Target, a bacterial HicA family toxin from a type II toxin-antitoxin system: MGKVEKVLKKWGTKPTEVSRDEVVNILKRFGFEFDFKKGSHIVVRHTKLINQANFGALGEFTVPTKKGRTVKGFYLKEILVAISIVKGDE

Starting nanobody (VHH): QVQLVESGGGLVRPGGSLRLSCAASGSTSAIDIYGWYRQAPGKQRELVARIIYTDITNYADSVKGRFTISRDNAKNAVYLQMNSLKPEDTAVYYCNADSFDEDFPGYWGQGTQVTVSS

Modelled complex:
Amino acid sequence: MGKVEKVLKKWGTKPTEVSRDEVVNILKRFGFEFDFKKGSHIVVRHTKLINQANFGALGEFTVPTKKGRTVKGFYLKEILVAISIVKGDE
Amino acid sequence: QVQLVESGGGLVRPGGSLRLSCAASGSTSAIDIYGWYRQAPGKQRELVARIIYTDITNYADSVKGRFTISRDNAKNAVYLQMNSLKPEDTAVYYCNADSFDEDFPGYWGQGTQVTVSS
Repeated sequence: MGKVEKVLKKWGTKPTEVSRDEVVNILKRFGFEFDFKKGSHIVVRHTKLINQANFGALGEFTVPTKKGRTVKGFYLKEILVAISIVKGDE
Repeated sequence: QVQLVESGGGLVRPGGSLRLSCAASGSTSAIDIYGWYRQAPGKQRELVARIIYTDITNYADSVKGRFTISRDNAKNAVYLQMNSLKPEDTAVYYCNADSFDEDFPGYWGQGTQVTVSS
């Protein structure tokens, strides 16, 4: 099991929170784009998410962070869904 | 190395219900993602529902609130409960198994026909 798959499996166990940098690094490996201009919120987008359920016409979603350092585990579900869409459309 | 066999399709009247089953065999511990897809004649195959790991679910807008995906790890089975069926739901339904591992090839069942008609 590779390092990426190990991290994703950890996210699937519903941890209380994870490092914001861990989230960004994983998403970069799947080709996601970021906009950090909204304070502690990260706007995440990928063209394969356009018009997918829960991601809208822009193919994007927002990841709130705690003090710019951590992401609450609640938000990891949407991230895993997003990755599954991007991976599955290969 | 993974085989998927769907069952539970059939003919049903509008407003009725069906439950599809997908039995997985082989190297099933490697599967991270199960999905149900459907394809109507002359249309592209579309996602219906996805379950990631044990309970993270995602649905197409057209079925949200009417369909429920679930899995039984002990039986290596995945289900699609379809309620309030409409003629637009008529299609061949396919079970899919996938993984976040790049080397996992993805697997498909042969499909089961669902027909919703008066």

The site was largely helical, spanning target residues V4 to G12, R29, F30 and K77 to G88, with loop contributions from K14 and Q52 to F55. At the start, binder I33, R50, I52, Y53, N58 and F100 covered a mostly nonpolar patch around target L8, L80, V81, I83, S84 and I85. Binder D55 and D98 formed salt bridges with target K14 and K87. Numbering ran sequentially along each chain, without an antibody scheme. All structures were computed, and every statement about binding is a prediction from a modelled interface, not a measurement.

Trial 1 combined R50P and D55E in CDR2 and was predicted to impair binding severely. Binder position 50 exchanged its contact with target I85 for one with V81, while E55 kept the salt bridge to target K14. Binder Y53 lost target L80, and F100 lost target S84. Proline may have distorted the strand supporting CDR2, though the two mutations were not separated.

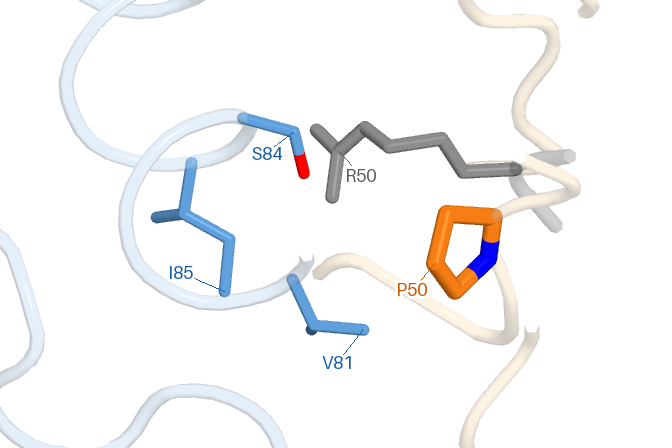
R50P beside target V81, S84 and I85, with the old side chain gray, the new one orange and target residues blue. Throughout, dashed lines are the polar contacts of just the one model drawn; the text goes by what most predictions agree on, which may be fewer bonds.

Trial 2 introduced R50W alone, and the modelled interface deteriorated sharply. Arginine had rested against target I85, but with tryptophan the nanobody could not be placed reliably. A broad, rigid ring may not have fitted where a flexible chain had.

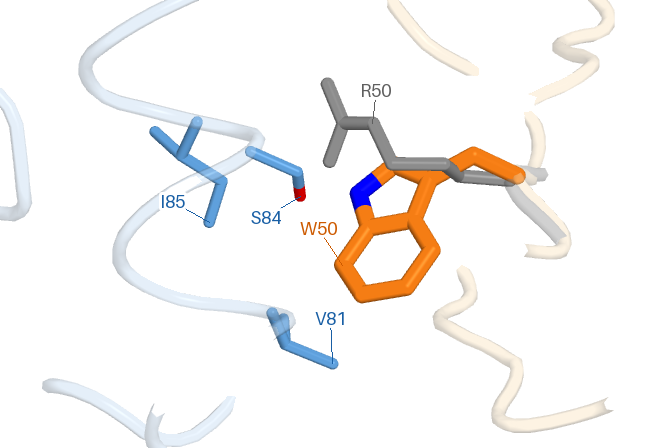
R50W laid onto the earlier design's pose, near target V81, S84 and I85.

In trial 3, I52V and N58D together were expected to reduce affinity. Binder I52 had lain against target L80, V81 and S84, whereas valine only grazed S84. D58 still touched target V81. Lost hydrophobic coverage was a plausible cause, as was placing a charge beside a nonpolar residue.

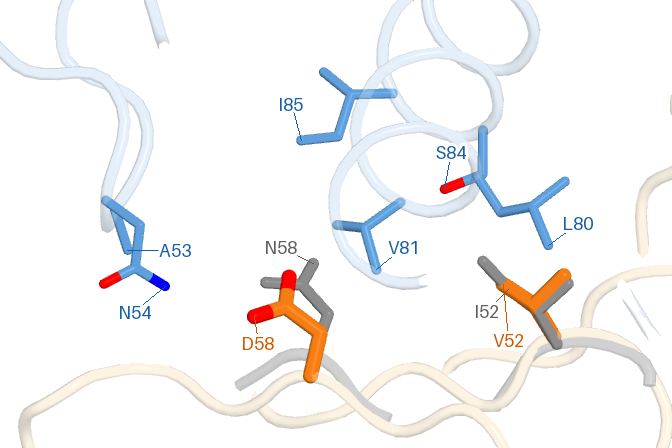
I52V and N58D with target A53, N54, L80, V81, S84 and I85.

Trial 4 paired Y53P with Y59N and was predicted to impair binding greatly. No dependable pose emerged. Binder Y53 had hydrogen-bonded to the backbone of target L8 and K9 and contacted G12 and L80, while Y59 had only brushed target A53. Replacing the well-engaged ring with proline seemed the likelier cause.

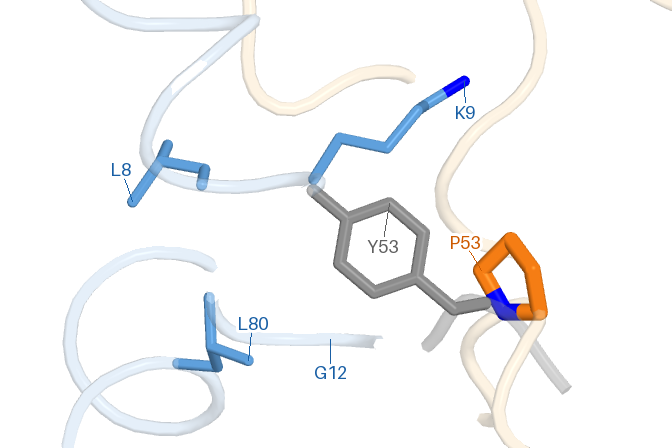
Y53P laid onto the earlier design's pose, near target L8, K9, G12 and L80.

Trial 5 made N58Y in CDR2 and E102L in CDR3, and the modelled interface improved. Where asparagine had reached only target V81, Y58 also contacted A53 and I85 and hydrogen-bonded to the A53 backbone. Binder E102 had scarcely met the target, but L102 settled against target F30 and K87. Binder framework L47 gained target I85, and R50 bonded to the target S84 backbone. Both mutations added nonpolar contact, and this design became the running best.

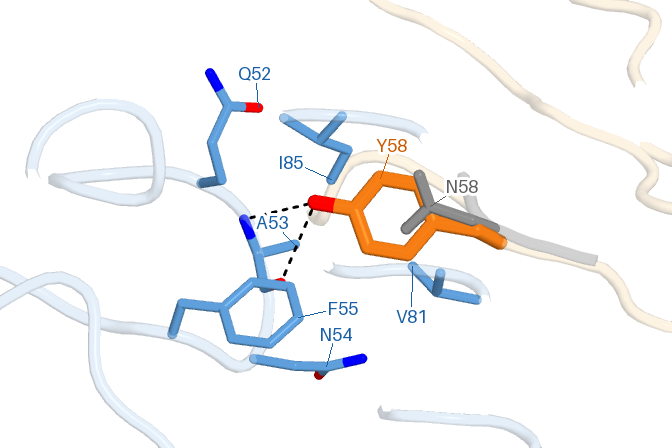
N58Y with target Q52, A53, N54, F55, V81 and I85.

Trial 6 tested Y53R, which was expected to reduce affinity. The tyrosine's backbone hydrogen bonds and packing gave way to a positive charge close to target K9, and binder F100 slipped off target I83 and S84. A new salt bridge from binder D32 to target K9 apparently did not compensate.

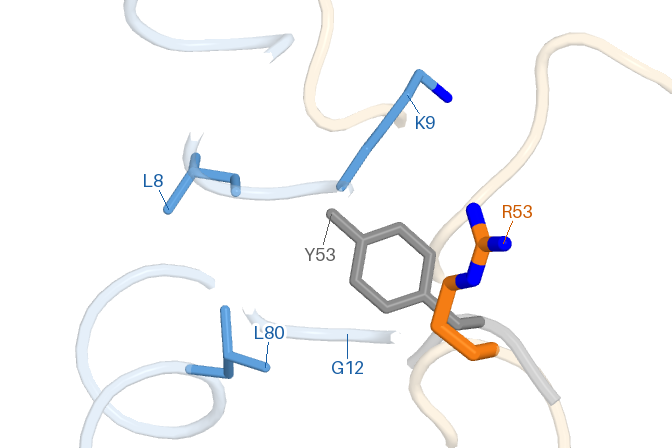
Y53R with target L8, K9, G12 and L80.

Trial 7 applied the reversion Y58N, and predicted binding was essentially unchanged. Asparagine kept only target V81, and the contacts of binder L47 with target I85 and binder R50 with target S84 disappeared. These losses did not explain the neutral result, which suggested that L102 could sustain the earlier gain in this background. The running best kept Y58.

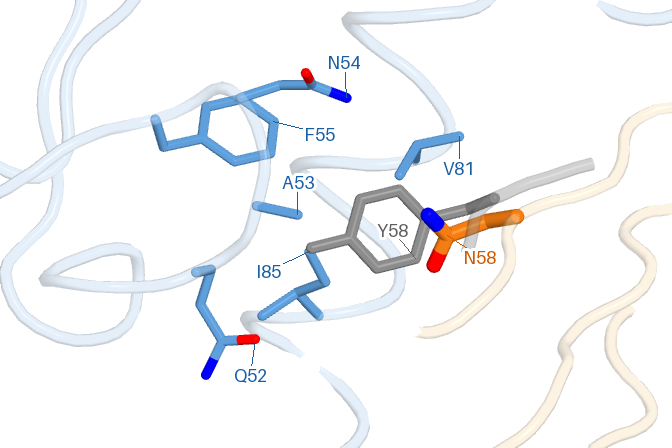
Y58N with target Q52, A53, N54, F55, V81 and I85.

With I56V and D101S in trial 8, the modelled interface deteriorated. Binder V56 still touched target K77, and S101 replaced a like-charge approach to target E5 with a hydrogen bond. However, binder L102 lost target F30. That loss, or the smaller side chain at 56, may have outweighed the relief of repulsion.

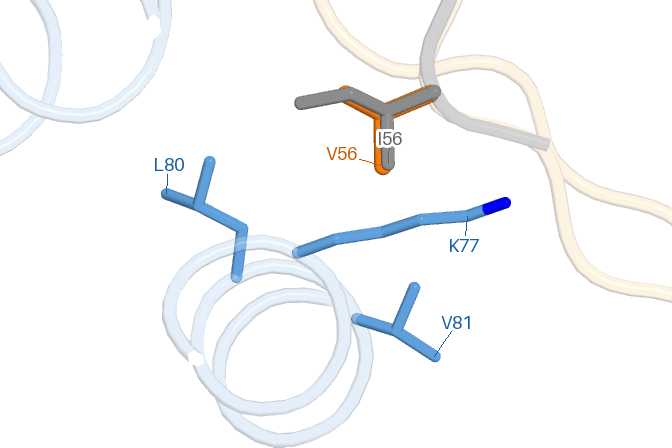
I56V with target K77, L80 and V81.

Trial 9 tried D101Q alone, with no appreciable change in expected affinity. Glutamine lay against target E5 without the aspartate's negative charge, which suggested that the repulsion had cost little. It was not carried forward.

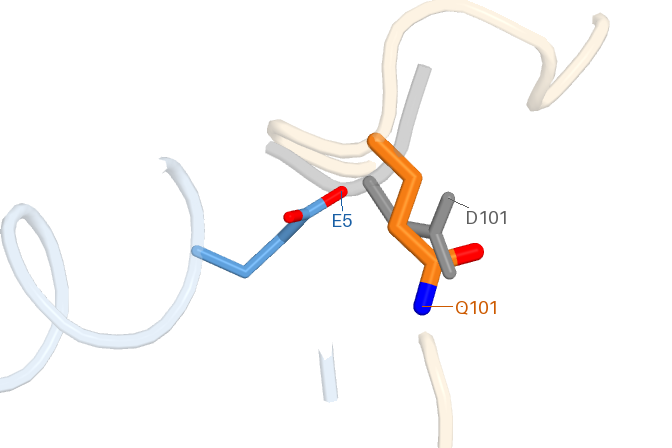
D101Q beside target E5.

Trial 10 combined R50G and D55Y, and the modelled interface held about level. Glycine gave up the arginine's hydrogen bonds and packing at target S84. Binder Y55 traded the salt bridge for packing against target K14 and a hydrogen bond to the G12 backbone, while binder Y53 lost target K9. A gain at 55 may have offset a loss at 50, or both may have been neutral. Neither was kept.

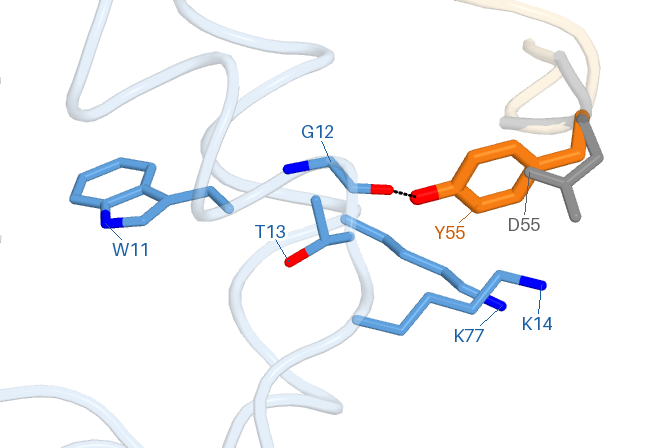
D55Y with target W11, G12, T13, K14 and K77.

In trial 11, F100R with D101N was expected to reduce affinity substantially. Binder F100 had nestled among target L8, L80, I83 and S84. Arginine retained L8 but otherwise lay toward target E5 and K9, and binder Y53 lost its hold on K9. N101 hydrogen-bonded to target E5. Since the similar D101Q had been neutral, vacating the hydrophobic patch was the more probable cause.

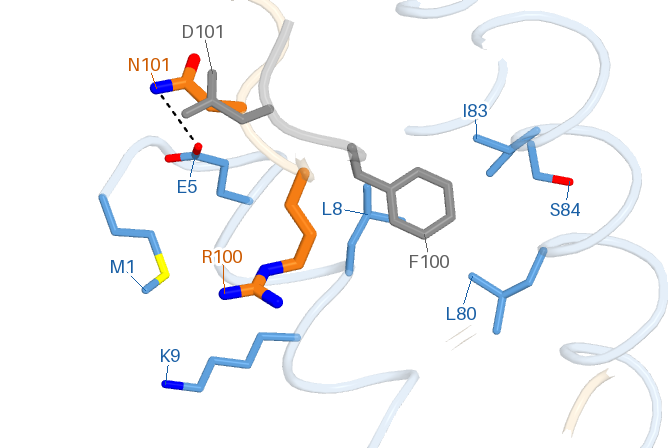
F100R and D101N with target M1, E5, L8, K9, L80, I83 and S84.

Trial 12 introduced Y53F and D55W, which were predicted to improve binding. Binder F53 stayed against target K9 and G12, without the tyrosine's hydrogen bonds or its L8 and L80 contacts. W55 replaced the salt bridge with packing against target G12 and K14 and a hydrogen bond to the G12 backbone. Binder D32 gained a salt bridge to target K9, and I56 reached target L80. Glycine leaves the backbone exposed, which probably suited flat rings, though neither mutation was tested alone. This became the running best.

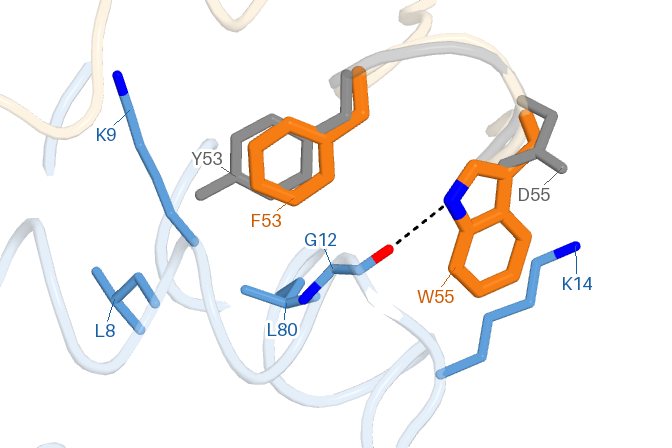
Y53F and D55W with target L8, K9, G12, K14 and L80.

Trial 13 made I56Q, and the modelled interface deteriorated markedly. Glutamine kept target K77 but exchanged L80 for V81, while binder F53 picked up L80. A polar amide was presumably a poor substitute for isoleucine against these aliphatic side chains.

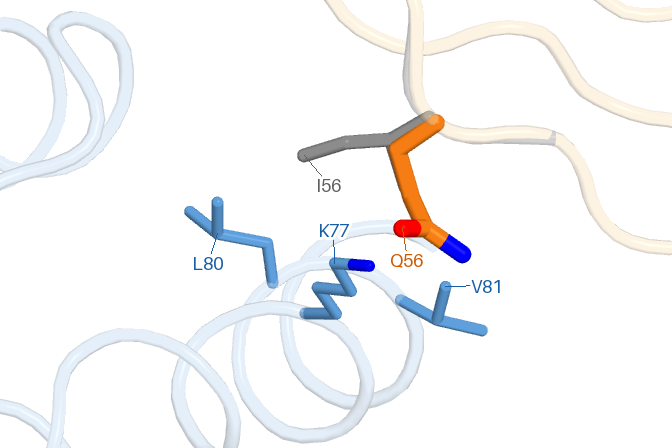
I56Q with target K77, L80 and V81.

Trial 14 repeated Y58N on the current running best, where it was expected to reduce affinity. Tyrosine had spanned target A53, F55, V81 and I85 and bonded to the A53 backbone, but asparagine touched only V81. Binder L47 and D61 also lost target I85 and A53, respectively. The contrast with trial 7 suggested that the tyrosine's value depended on the surrounding design.

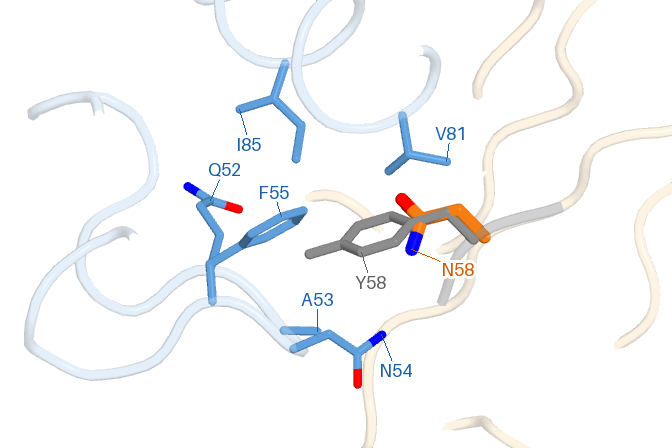
Y58N in the newer background, with target Q52, A53, N54, F55, V81 and I85.

Trial 15 tested Y58R, which was predicted to impair binding severely. Arginine likewise kept only target V81, and binder L47 and R50 lost contacts with target I85 and S84. Its poorer showing than asparagine may have reflected a bulky charge beside nonpolar surface and near binder R50.

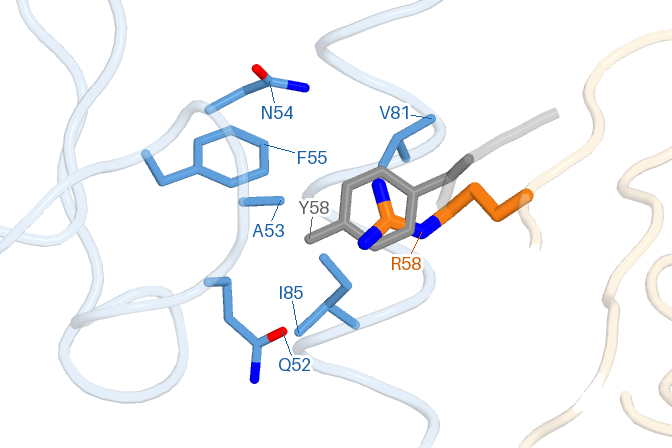
Y58R with target Q52, A53, N54, F55, V81 and I85.

In trial 16, R50K was expected to enhance affinity. Lysine gave up the arginine's hydrogen bonds to target S84 but lay against both S84 and I85. Its slimmer chain may have fitted this surface better while keeping the charge. The mutation was retained.

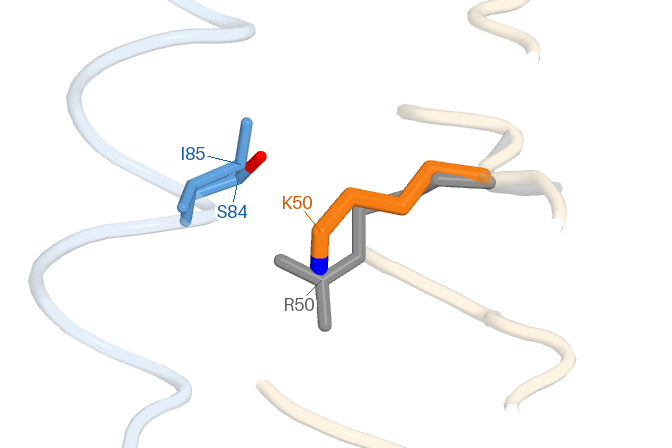
R50K with target S84 and I85.

The overall best carried R50K, Y53F, D55W, N58Y and E102L. Its interface was modelled with confidence, and it was predicted to bind far better than the start.

Final nanobody: QVQLVESGGGLVRPGGSLRLSCAASGSTSAIDIYGWYRQAPGKQRELVAKIIFTWITYYADSVKGRFTISRDNAKNAVYLQMNSLKPEDTAVYYCNADSFDLDFPGYWGQGTQVTVSS

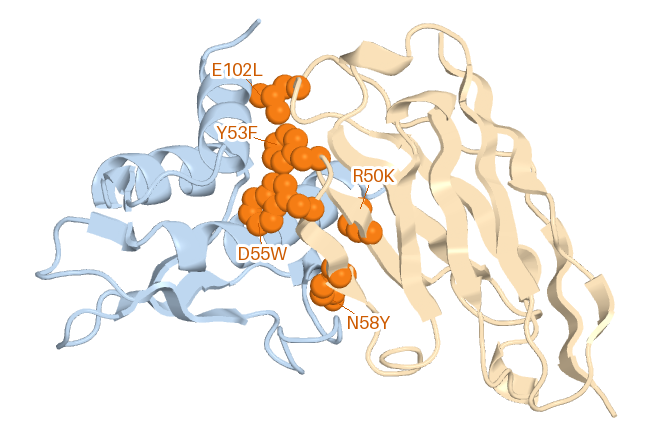
The final complex, with the target pale blue, the binder pale orange and side chains that differ from the start as orange spheres.

Overall, the predictions favored nonpolar coverage of target L8, L80, V81, I83 and I85, supplied by isoleucines at binder 52 and 56, phenylalanine at 100 and tyrosine at 58. The best design extended that coverage with aromatic rings at 53 and 55 over target K9, G12 and K14, and leucine at 102 against target F30. Lysine was preferred at binder 50, beside target S84 and I85. Binder D32 and D98 provided salt bridges to target K9 and K87, whereas removing the charge at 101 brought no predicted benefit.

The predictions argued against tryptophan at binder 50, glutamine at 56 and arginine at 53 or 58. With less certainty, because they came in pairs, they also disfavored arginine at 100, proline at 50 or 53, and shortening either isoleucine to valine. Well-fitted packing generally appeared to matter more than preserving any one hydrogen bond or salt bridge.